Engineer: The target is a GIY-YIG nuclease family protein: MPIYFTYLLECSDGSYYAGWTSDPDRRLAEHRRGQGSRYTRSRRPLRLVYTAPYATRSEAMKAERALKRLSHAQKRSLAETQELNS

The starting antibody Fv, numbered sequentially along each chain, is: VH: QVQLQQPGAELVKPGASVKLSCKASGYYSTVQYTNWVKQRPGQGLEWIGNVKADGSRINYNEKFKNKATLTVDTSSSTAYMQLSSLTSDDSAFYYCVRSFSDLFAYWGQGTLVTVSA VL: EIVMTQAAPSVPVTPGESVSISCRSSKSLFGLILGYLLNWFLQRPGQSPQLLIYRASSRFSGVPDRFSGSGSETAFTLRTSRVEAEDVGVYYCMQAYQQPYTFGSGTKLELK

Structure prediction before any mutation:
């Protein structure tokens, strides 16, 4: 059964990009090659700073929408909390 | 989907060491961990520790840190657990489990280790 | 370390009945990011454990909808309605809140 993820990328300008994917390694590589989105293409280099797994695509998409509504400070806190707990 | 392949059984002598393997096939991601879990026959489950798929992080249950050594070979997608100084208390099933943070979704079939003189 | 308690070692059932299995933790399992970090597994005879429920109430993919989970803080319940023969086995709860991860002692579901 596939697993789906939401994720945050830290961009070169300090901003965060939220997305969802079935494969974080592949998607990060796409973003790093400039093939992920127009937003991240101009803001490389990129760092994957947060992932969260979900059993369904629908759950991951809903979580991505929730991530996009977070403030910059909230996204940073989310990334830092995951780093401490891993 | 992830499938984890473990050898079915290992027969070893007291005082020896054994190295158990867990080969992943199908989906593979460096963000996941391989966990190891002990189950004595007819008994409950104990978490031994885990290792990140890229080898960059290893965590041990304190109870097992002088018994188990966890490693990973990223080129073959294989995790290993070495058990040292074996005694009869080490006779058990040992499972590998691929997890994504709290999601313990994929279990191997387990290796039955029997420690016998 | 966090102690996980499953007070009932076994529960006999008749096919078609509903059953609840309880699990308690010695500490709240609330994670700020993902909610309550409590998993339920079924281990059928001769098989490895299978994930049924994660985050206290979320069914994993492929798990029948007759399985449900509930609870909060330190008290959690797995419920299965219309028990079938394939539901026989040992049910374990596990906390994924804090290492070392710990399991309950298991509750065996047996057909009468």
């Amino acid at each position: 059964m596939p697993i789906y993820f939401t994720y945050l990328l830290e961009c070169s300008d300090g901003s965060y990009y939220a997305g969802w994917t079935s494969d974080p390694d592949r998607r990060l590589a796409e973003h790093r090659r400039g093939q992920g989105s127009r937003y991240t293409r101009s803001r490389r280099p990129l760092r994957l700073v947060y992932t969260a797994p979900y059993a369904t695509r629908s759950e991951a998409m809903k979580a991505e929408r929730a991530l996009k509504r977070l403030s910059h400070a909230q996204k940073r806190s989310l990334a830092e909390t995951q780093e401490l707990n891993s | 989907q992830v499938q984890l392949q473990q050898p079915g059984a290992e027969l070893v002598k007291p005082g020896a060491s054994v190295k158990l393997s867990c080969k992943a096939s199908g989906y593979y991601s460096t963000v996941q961990y391989t966990n190891w879990v002990k189950q004595r026959p007819g008994q409950g489950l104990e978490w031994i520790g885990n290792v990140k798929a890229d080898g960059s992080r290893i965590n041990y249950n304190e109870k097992f840190k002088n018994k188990a050594t966890l490693t990973v070979d990223t080129s073959s997608s294989t995790a290993y657990m070495q058990l040292s100084s074996l005694t009869s208390d080490d006779s058990a099933f040992y499972y590998c489990v691929r997890s994504f943070s709290d999601l313990f979704a994929y279990w191997g079939q387990g290796t039955l280790v029997t420690v016998s003189a | 370390e966090i102690v996980m308690t499953q007070a009932a070692p076994s529960v006999p059932v008749t096919p078609g009945e509903s059953v609840s299995i309880s699990c308690r933790s010695s500490k709240s399992l609330f994670g700020l990011i993902l909610g309550y970090l409590l998993n339920w597994f079924l281990q059928r005879p001769g098989q490895s454990p299978q994930l049924l429920i994660y985050r206290a109430s979320s069914r994993f993919s492929g798990v029948p909808d007759r399985f449900s989970g509930s609870g909060s803080e330190t008290a959690f319940t797995l419920r299965t309605s219309r028990v079938e023969a394939e539901d026989v086995g040992v049910y374990y709860c596990m906390q994924a809140y804090q290492q070392p991860y710990t399991f309950g002692s298991g509750t065996k579901l047996e057909l009468k």

Analyst: All structures and binding changes here are computed predictions, not measurements.

Engineer: Would heavy Ala105Pro disrupt binding to the target?

Analyst: No, it is predicted to enhance binding. In CDR-H3, alanine makes no lasting contact, while proline grazes target Ile3. Heavy Val31 also gains packing against target Phe5. Proline restricts the backbone, so it may steady the loop. This variant becomes the incumbent, the base for further substitutions.

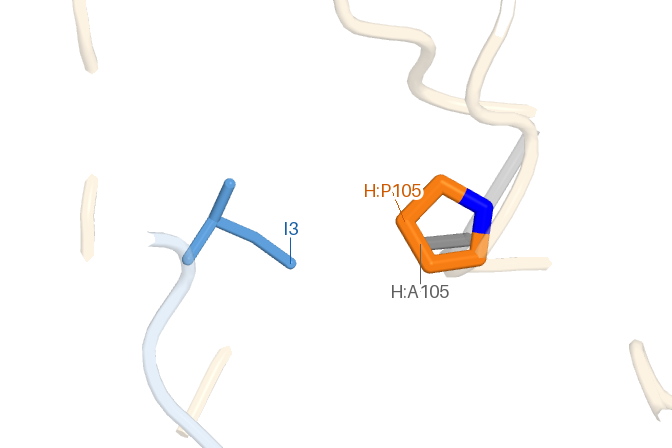
Heavy Ala105Pro with target Ile3, showing the old side chain in gray, the new in orange and the target in blue. Each close-up shows one of several predicted models, with close polar atoms joined by dashes; the description keeps to bonds found in a majority of the models.

Engineer: Is binding worse or better with heavy Tyr27His?

Analyst: Neither; predicted binding is about unchanged. The CDR-H1 tyrosine rests against target Asp23, whereas histidine finds no stable partner. Elsewhere, heavy Tyr33 meets target Ser86, and heavy Arg57 adds a salt bridge and backbone hydrogen bond to target Glu83, possibly compensating. The incumbent stays.

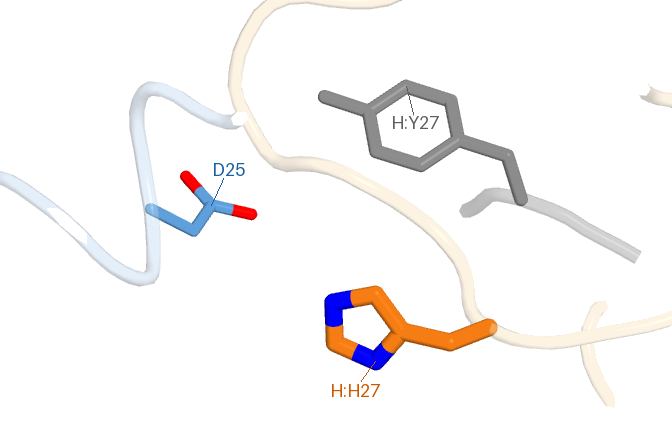
Heavy Tyr27His with target Asp25, the old binder overlaid on the new pose.

Engineer: Does binding rise after heavy Tyr27Ala?

Analyst: No, it stays roughly flat in the prediction. Contact with target Asp23 goes again, and heavy Arg57 again pairs with target Glu83. The ring seems dispensable, but removing it brings no advantage, so tyrosine remains.

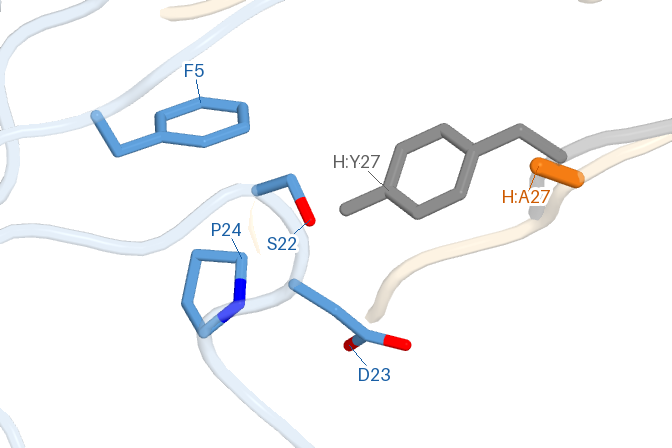
Heavy Tyr27Ala with target Phe5, Ser22, Asp23 and Pro24.

Engineer: Would light Tyr54Phe strengthen the grip on the target?

Analyst: No, the modelled grip weakens. This framework tyrosine lies against target Ala55 and hydrogen-bonds to its backbone and to target Glu59. Phenylalanine, lacking the hydroxyl, only brushes Ala55. Light Phe60 also loses its packing on target Ile3 and Ala55, and heavy Tyr106 its bond to the target Met1 backbone. The hydroxyl probably anchors this region, and tyrosine is kept.

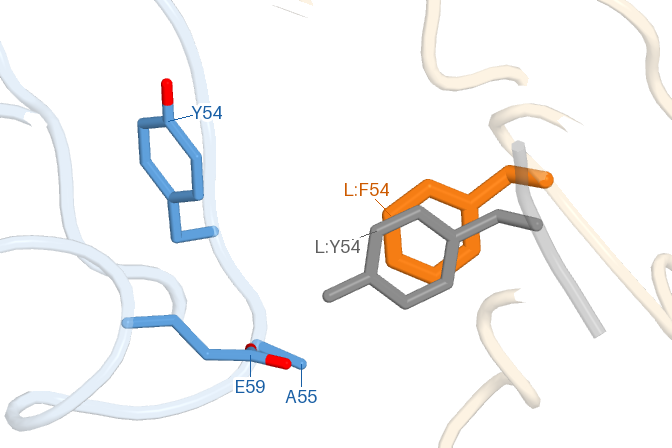
Light Tyr54Phe with the target's own Tyr54, Ala55 and Glu59.

Engineer: Might the heavy Arg57His variant bind more poorly?

Analyst: Yes, poorer binding is expected. The CDR-H2 arginine sits against the target's terminal Ser86 and hydrogen-bonds to its backbone. Histidine hardly reaches that residue, suggesting it is too short for the job. Arginine stays.

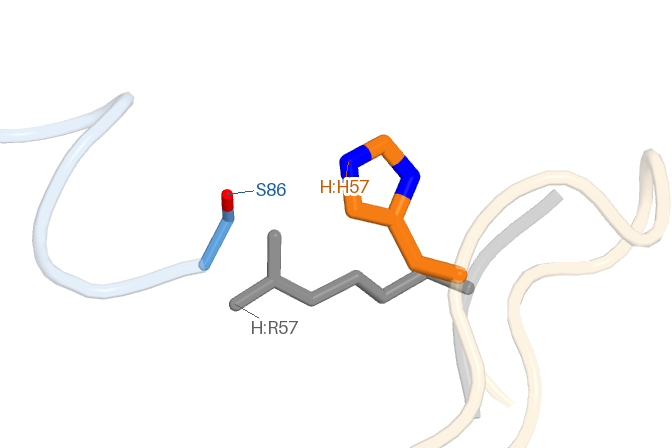
Heavy Arg57His with target Ser86.

Engineer: Would heavy Leu103Ile disrupt binding?

Analyst: Yes, predicted binding is severely disrupted. Leucine in CDR-H3 spans target Ile3 and Pro53, but isoleucine holds only Pro53, and heavy Thr30 stops packing against target Asp25. The two side chains are the same size, so the likely cause is shape: isoleucine branches nearer the backbone. Leucine is retained.

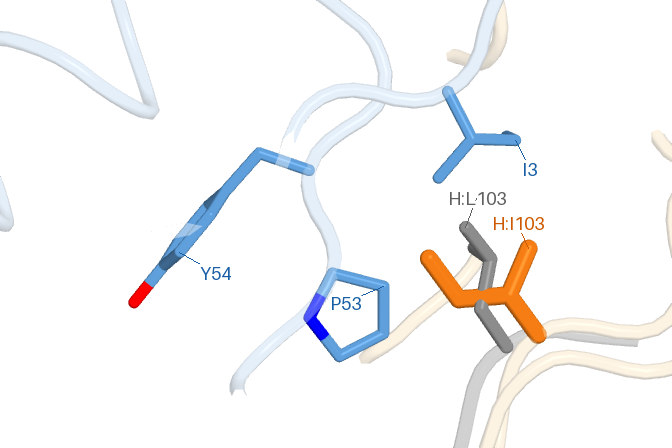
Heavy Leu103Ile with target Ile3, Pro53 and Tyr54.

Engineer: Is binding worse or better with heavy Ser101Thr?

Analyst: Better, by prediction. Both residues lie against target Pro53 from CDR-H3, and heavy Arg57 gains a hydrogen bond to target Ser86. Threonine's extra methyl may fit the proline ring more snugly, though the local contacts don't establish that. This is the new incumbent.

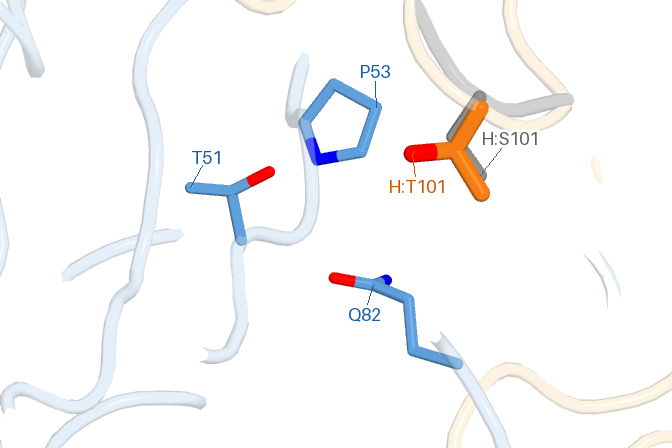
Heavy Ser101Thr with target Thr51, Pro53 and Gln82.

Engineer: Does binding rise after light Leu34Tyr?

Analyst: No, computed binding falls sharply. The CDR-L1 leucine skims target Tyr50, Ala52 and Tyr54. Tyrosine presses on Ala52 and Pro53 in that strand, while heavy Thr30 loses its packing with target Asp25. The bulky ring may nudge the antibody out of position. The incumbent stands.

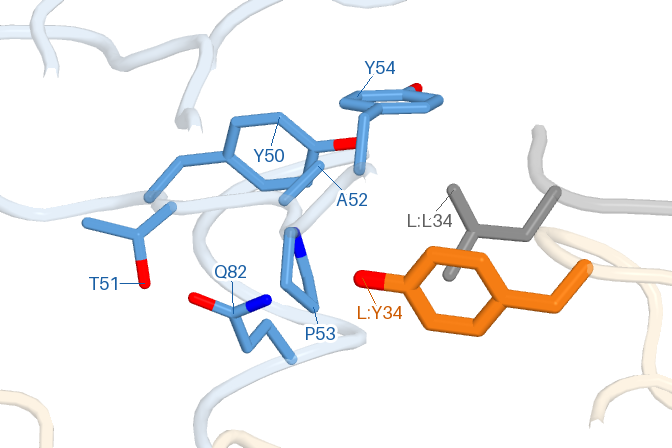
Light Leu34Tyr with target Tyr50 through Tyr54 and Gln82.

Engineer: Would heavy Val31His strengthen the grip?

Analyst: No, it is predicted to weaken it. Valine in CDR-H1 nestles against target Phe5 and Pro24. Histidine instead hydrogen-bonds to target Asp25 and meets target Leu48, while heavy Gln1 picks up target Met1. These gains apparently fail to repay the lost nonpolar packing, so the variant is dropped.

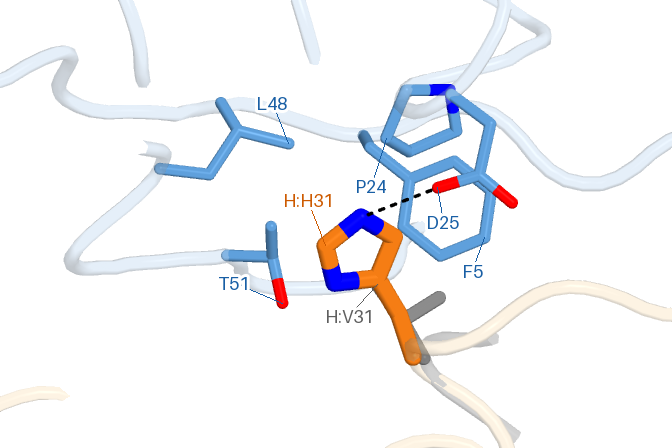
Heavy Val31His with target Phe5, Pro24, Asp25, Leu48 and Thr51.

Engineer: Might heavy Arg57Lys be expected to bind more poorly?

Analyst: No; expected binding is similar. Arginine hydrogen-bonds to target Ser86, including its backbone. Lysine lies against that serine and bonds to the backbones of target Glu83 and Ser86. Given the histidine result, a long, positively charged donor seems to be what matters. The incumbent keeps arginine.

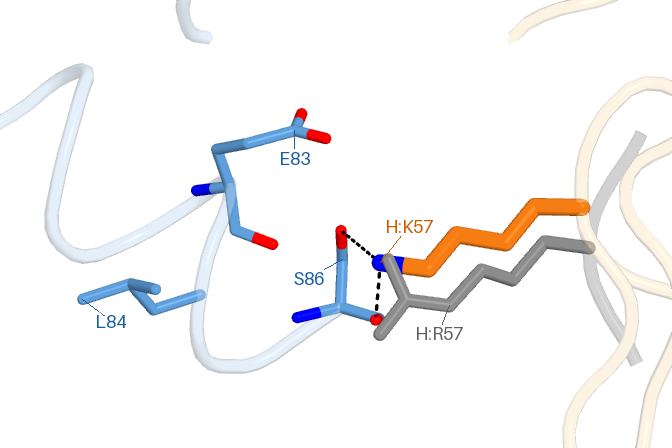
Heavy Arg57Lys with target Glu83, Leu84 and Ser86.

Engineer: Would light Ile33Leu disrupt binding?

Analyst: No, it enhances modelled binding. Isoleucine in CDR-L1 contacts target Leu78; leucine reaches target Leu67 as well, and neighboring light Leu32 now settles against Leu78. Leucine's shape may better suit these nonpolar helix residues. The substitution is carried forward.

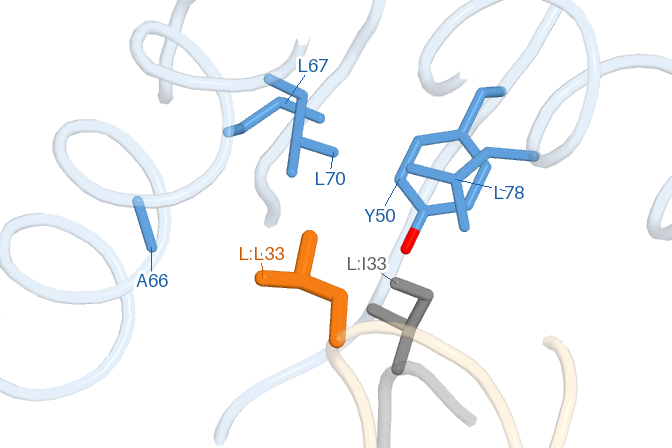
Light Ile33Leu with target Tyr50, Ala66, Leu67, Leu70 and Leu78.

Engineer: Is binding worse or better with light Leu34Asp?

Analyst: Neither; the prediction hardly moves. Aspartate replaces leucine's glancing contacts with a hydrogen bond to target Tyr50. Light Tyr54 and light Arg55 both engage target Tyr54, but heavy Thr101 comes off target Pro53, so the changes may cancel. This position seems to tolerate charge better than bulk. Leucine remains.

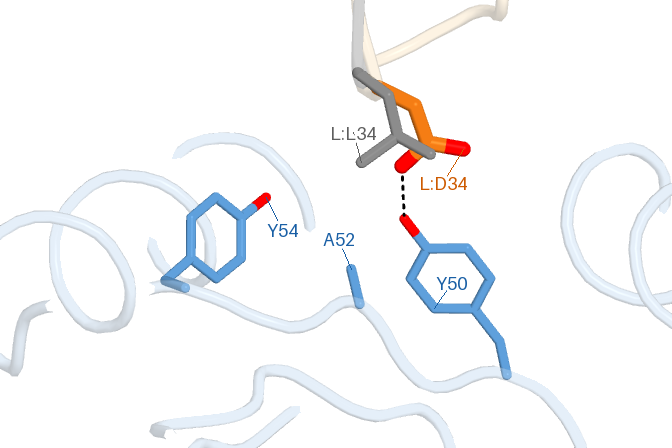
Light Leu34Asp with target Tyr50, Ala52 and Tyr54.

Engineer: Does binding rise after heavy Thr30Asn?

Analyst: No, it is predicted to stay about level. This CDR-H1 position loses its side-chain hydrogen bond to target Asp25, but still leans on that residue and bonds to it through the antibody backbone. Those contacts appear sufficient. Threonine stays.

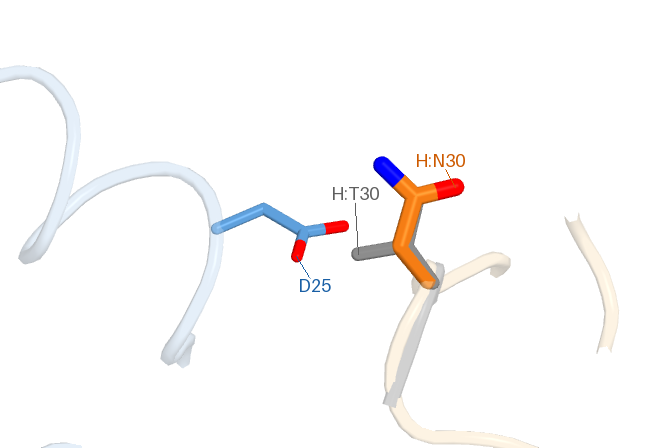
Heavy Thr30Asn with target Asp25.

Engineer: Would light Leu33Ala strengthen the grip?

Analyst: No, computed binding stays roughly where it was. Alanine keeps target Leu78 and gives up target Leu67, so reaching Leu67 is unlikely to explain leucine's earlier gain alone. Removing isoleucine's branch near the backbone may matter more. The incumbent keeps leucine.

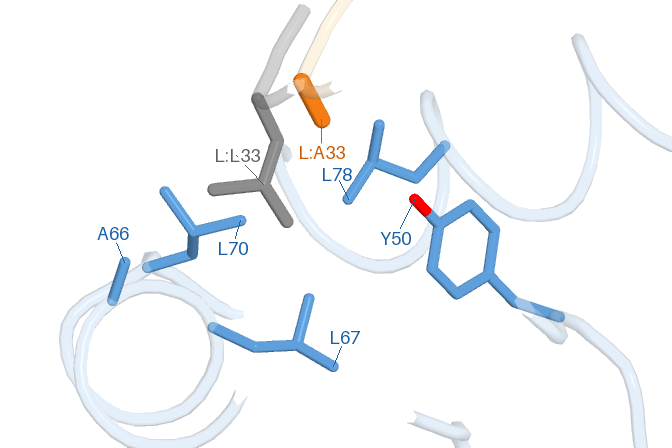
Light Leu33Ala with target Tyr50, Ala66, Leu67, Leu70 and Leu78.

Engineer: Might the heavy Val31Ile variant bind more poorly?

Analyst: No; it is expected to bind better. In the incumbent, valine packs only against target Pro24, whereas isoleucine covers target Phe5, Pro24 and Thr51. Set beside histidine, this suggests that added size helps when it is nonpolar. The variant becomes the incumbent.

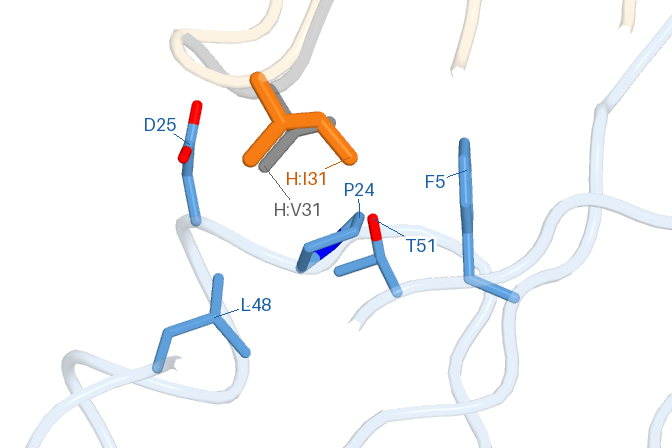
Heavy Val31Ile with target Phe5, Pro24, Asp25, Leu48 and Thr51.

Engineer: Would heavy Tyr27Leu disrupt binding?

Analyst: No, predicted binding looks undisturbed. Tyrosine by now only grazes target Phe5, Ser22, Asp23 and Pro24, and leucine makes no persistent contact. As with histidine and alanine, little seems to depend on this side chain. Tyrosine stays.

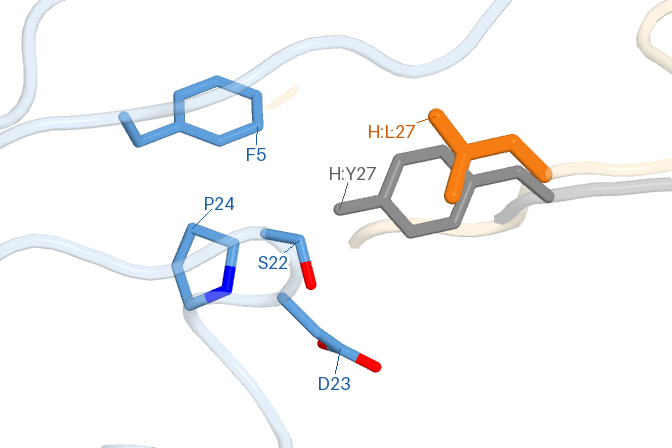
Heavy Tyr27Leu with target Phe5, Ser22, Asp23 and Pro24.

Engineer: Is binding worse or better with heavy Asn59Tyr?

Analyst: Worse, in the prediction. The CDR-H2 asparagine lightly touches target Ser86, while tyrosine has no steady partner, and light Leu33 gains contact with target Leu70. These small shifts don't explain the decline. Asparagine is kept.

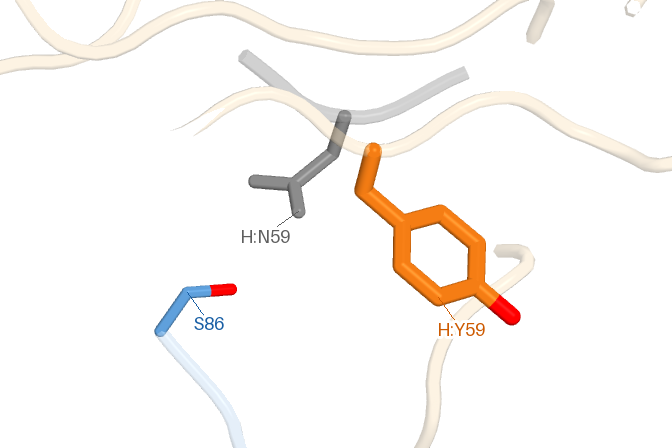
Heavy Asn59Tyr with target Ser86.

Engineer: Which design is best overall?

Analyst: The one combining heavy Val31Ile/Ser101Thr/Ala105Pro with light Ile33Leu. It is predicted to bind far better than the start, with a confidently modelled interface: VH: QVQLQQPGAELVKPGASVKLSCKASGYYSTIQYTNWVKQRPGQGLEWIGNVKADGSRINYNEKFKNKATLTVDTSSSTAYMQLSSLTSDDSAFYYCVRSFTDLFPYWGQGTLVTVSA VL: EIVMTQAAPSVPVTPGESVSISCRSSKSLFGLLLGYLLNWFLQRPGQSPQLLIYRASSRFSGVPDRFSGSGSETAFTLRTSRVEAEDVGVYYCMQAYQQPYTFGSGTKLELK

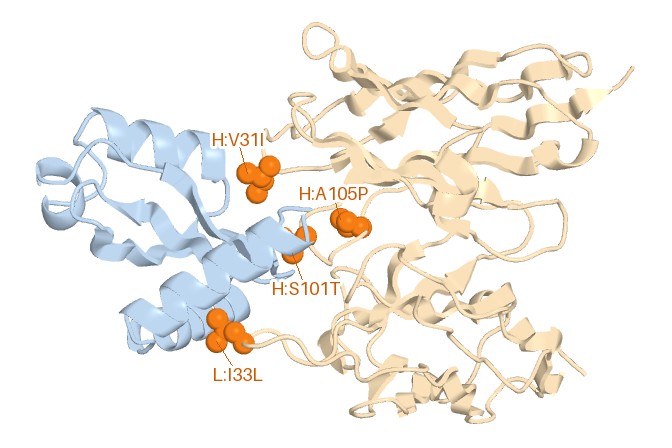
The final complex, with the target in pale blue, the antibody in pale orange and the substituted side chains as orange spheres.

Engineer: What does this target want from a binder?

Analyst: The predictions favor closely fitted, largely nonpolar packing around target Ile3, Phe5, Pro24 and Pro53, supplied by heavy Ile31, Phe100, Thr101 and Leu103, with heavy Pro105 perhaps steadying CDR-H3. Light Leu32 covers target Leu78. Beside it, light 33 does well as leucine or alanine, and is not among the final model's main contacts.

Polar anchors complete the interface. The predictions favor a tyrosine at light 54 for target Ala55 and Glu59, arginine or lysine at heavy 57 for target Glu83 and Ser86, and a backbone bond from heavy 30 to target Asp25. Heavy Tyr106, light Arg55 and light Ser61 add bonds to the target backbone, and light Phe60 adds packing.

They disfavor isoleucine at heavy 103 and tyrosine at light 34 most strongly, followed by histidine at heavy 31 or 57, phenylalanine at light 54 and tyrosine at heavy 59. Heavy 27 tolerates every replacement tried, whereas in the packed core even moving a methyl group can change predicted binding greatly.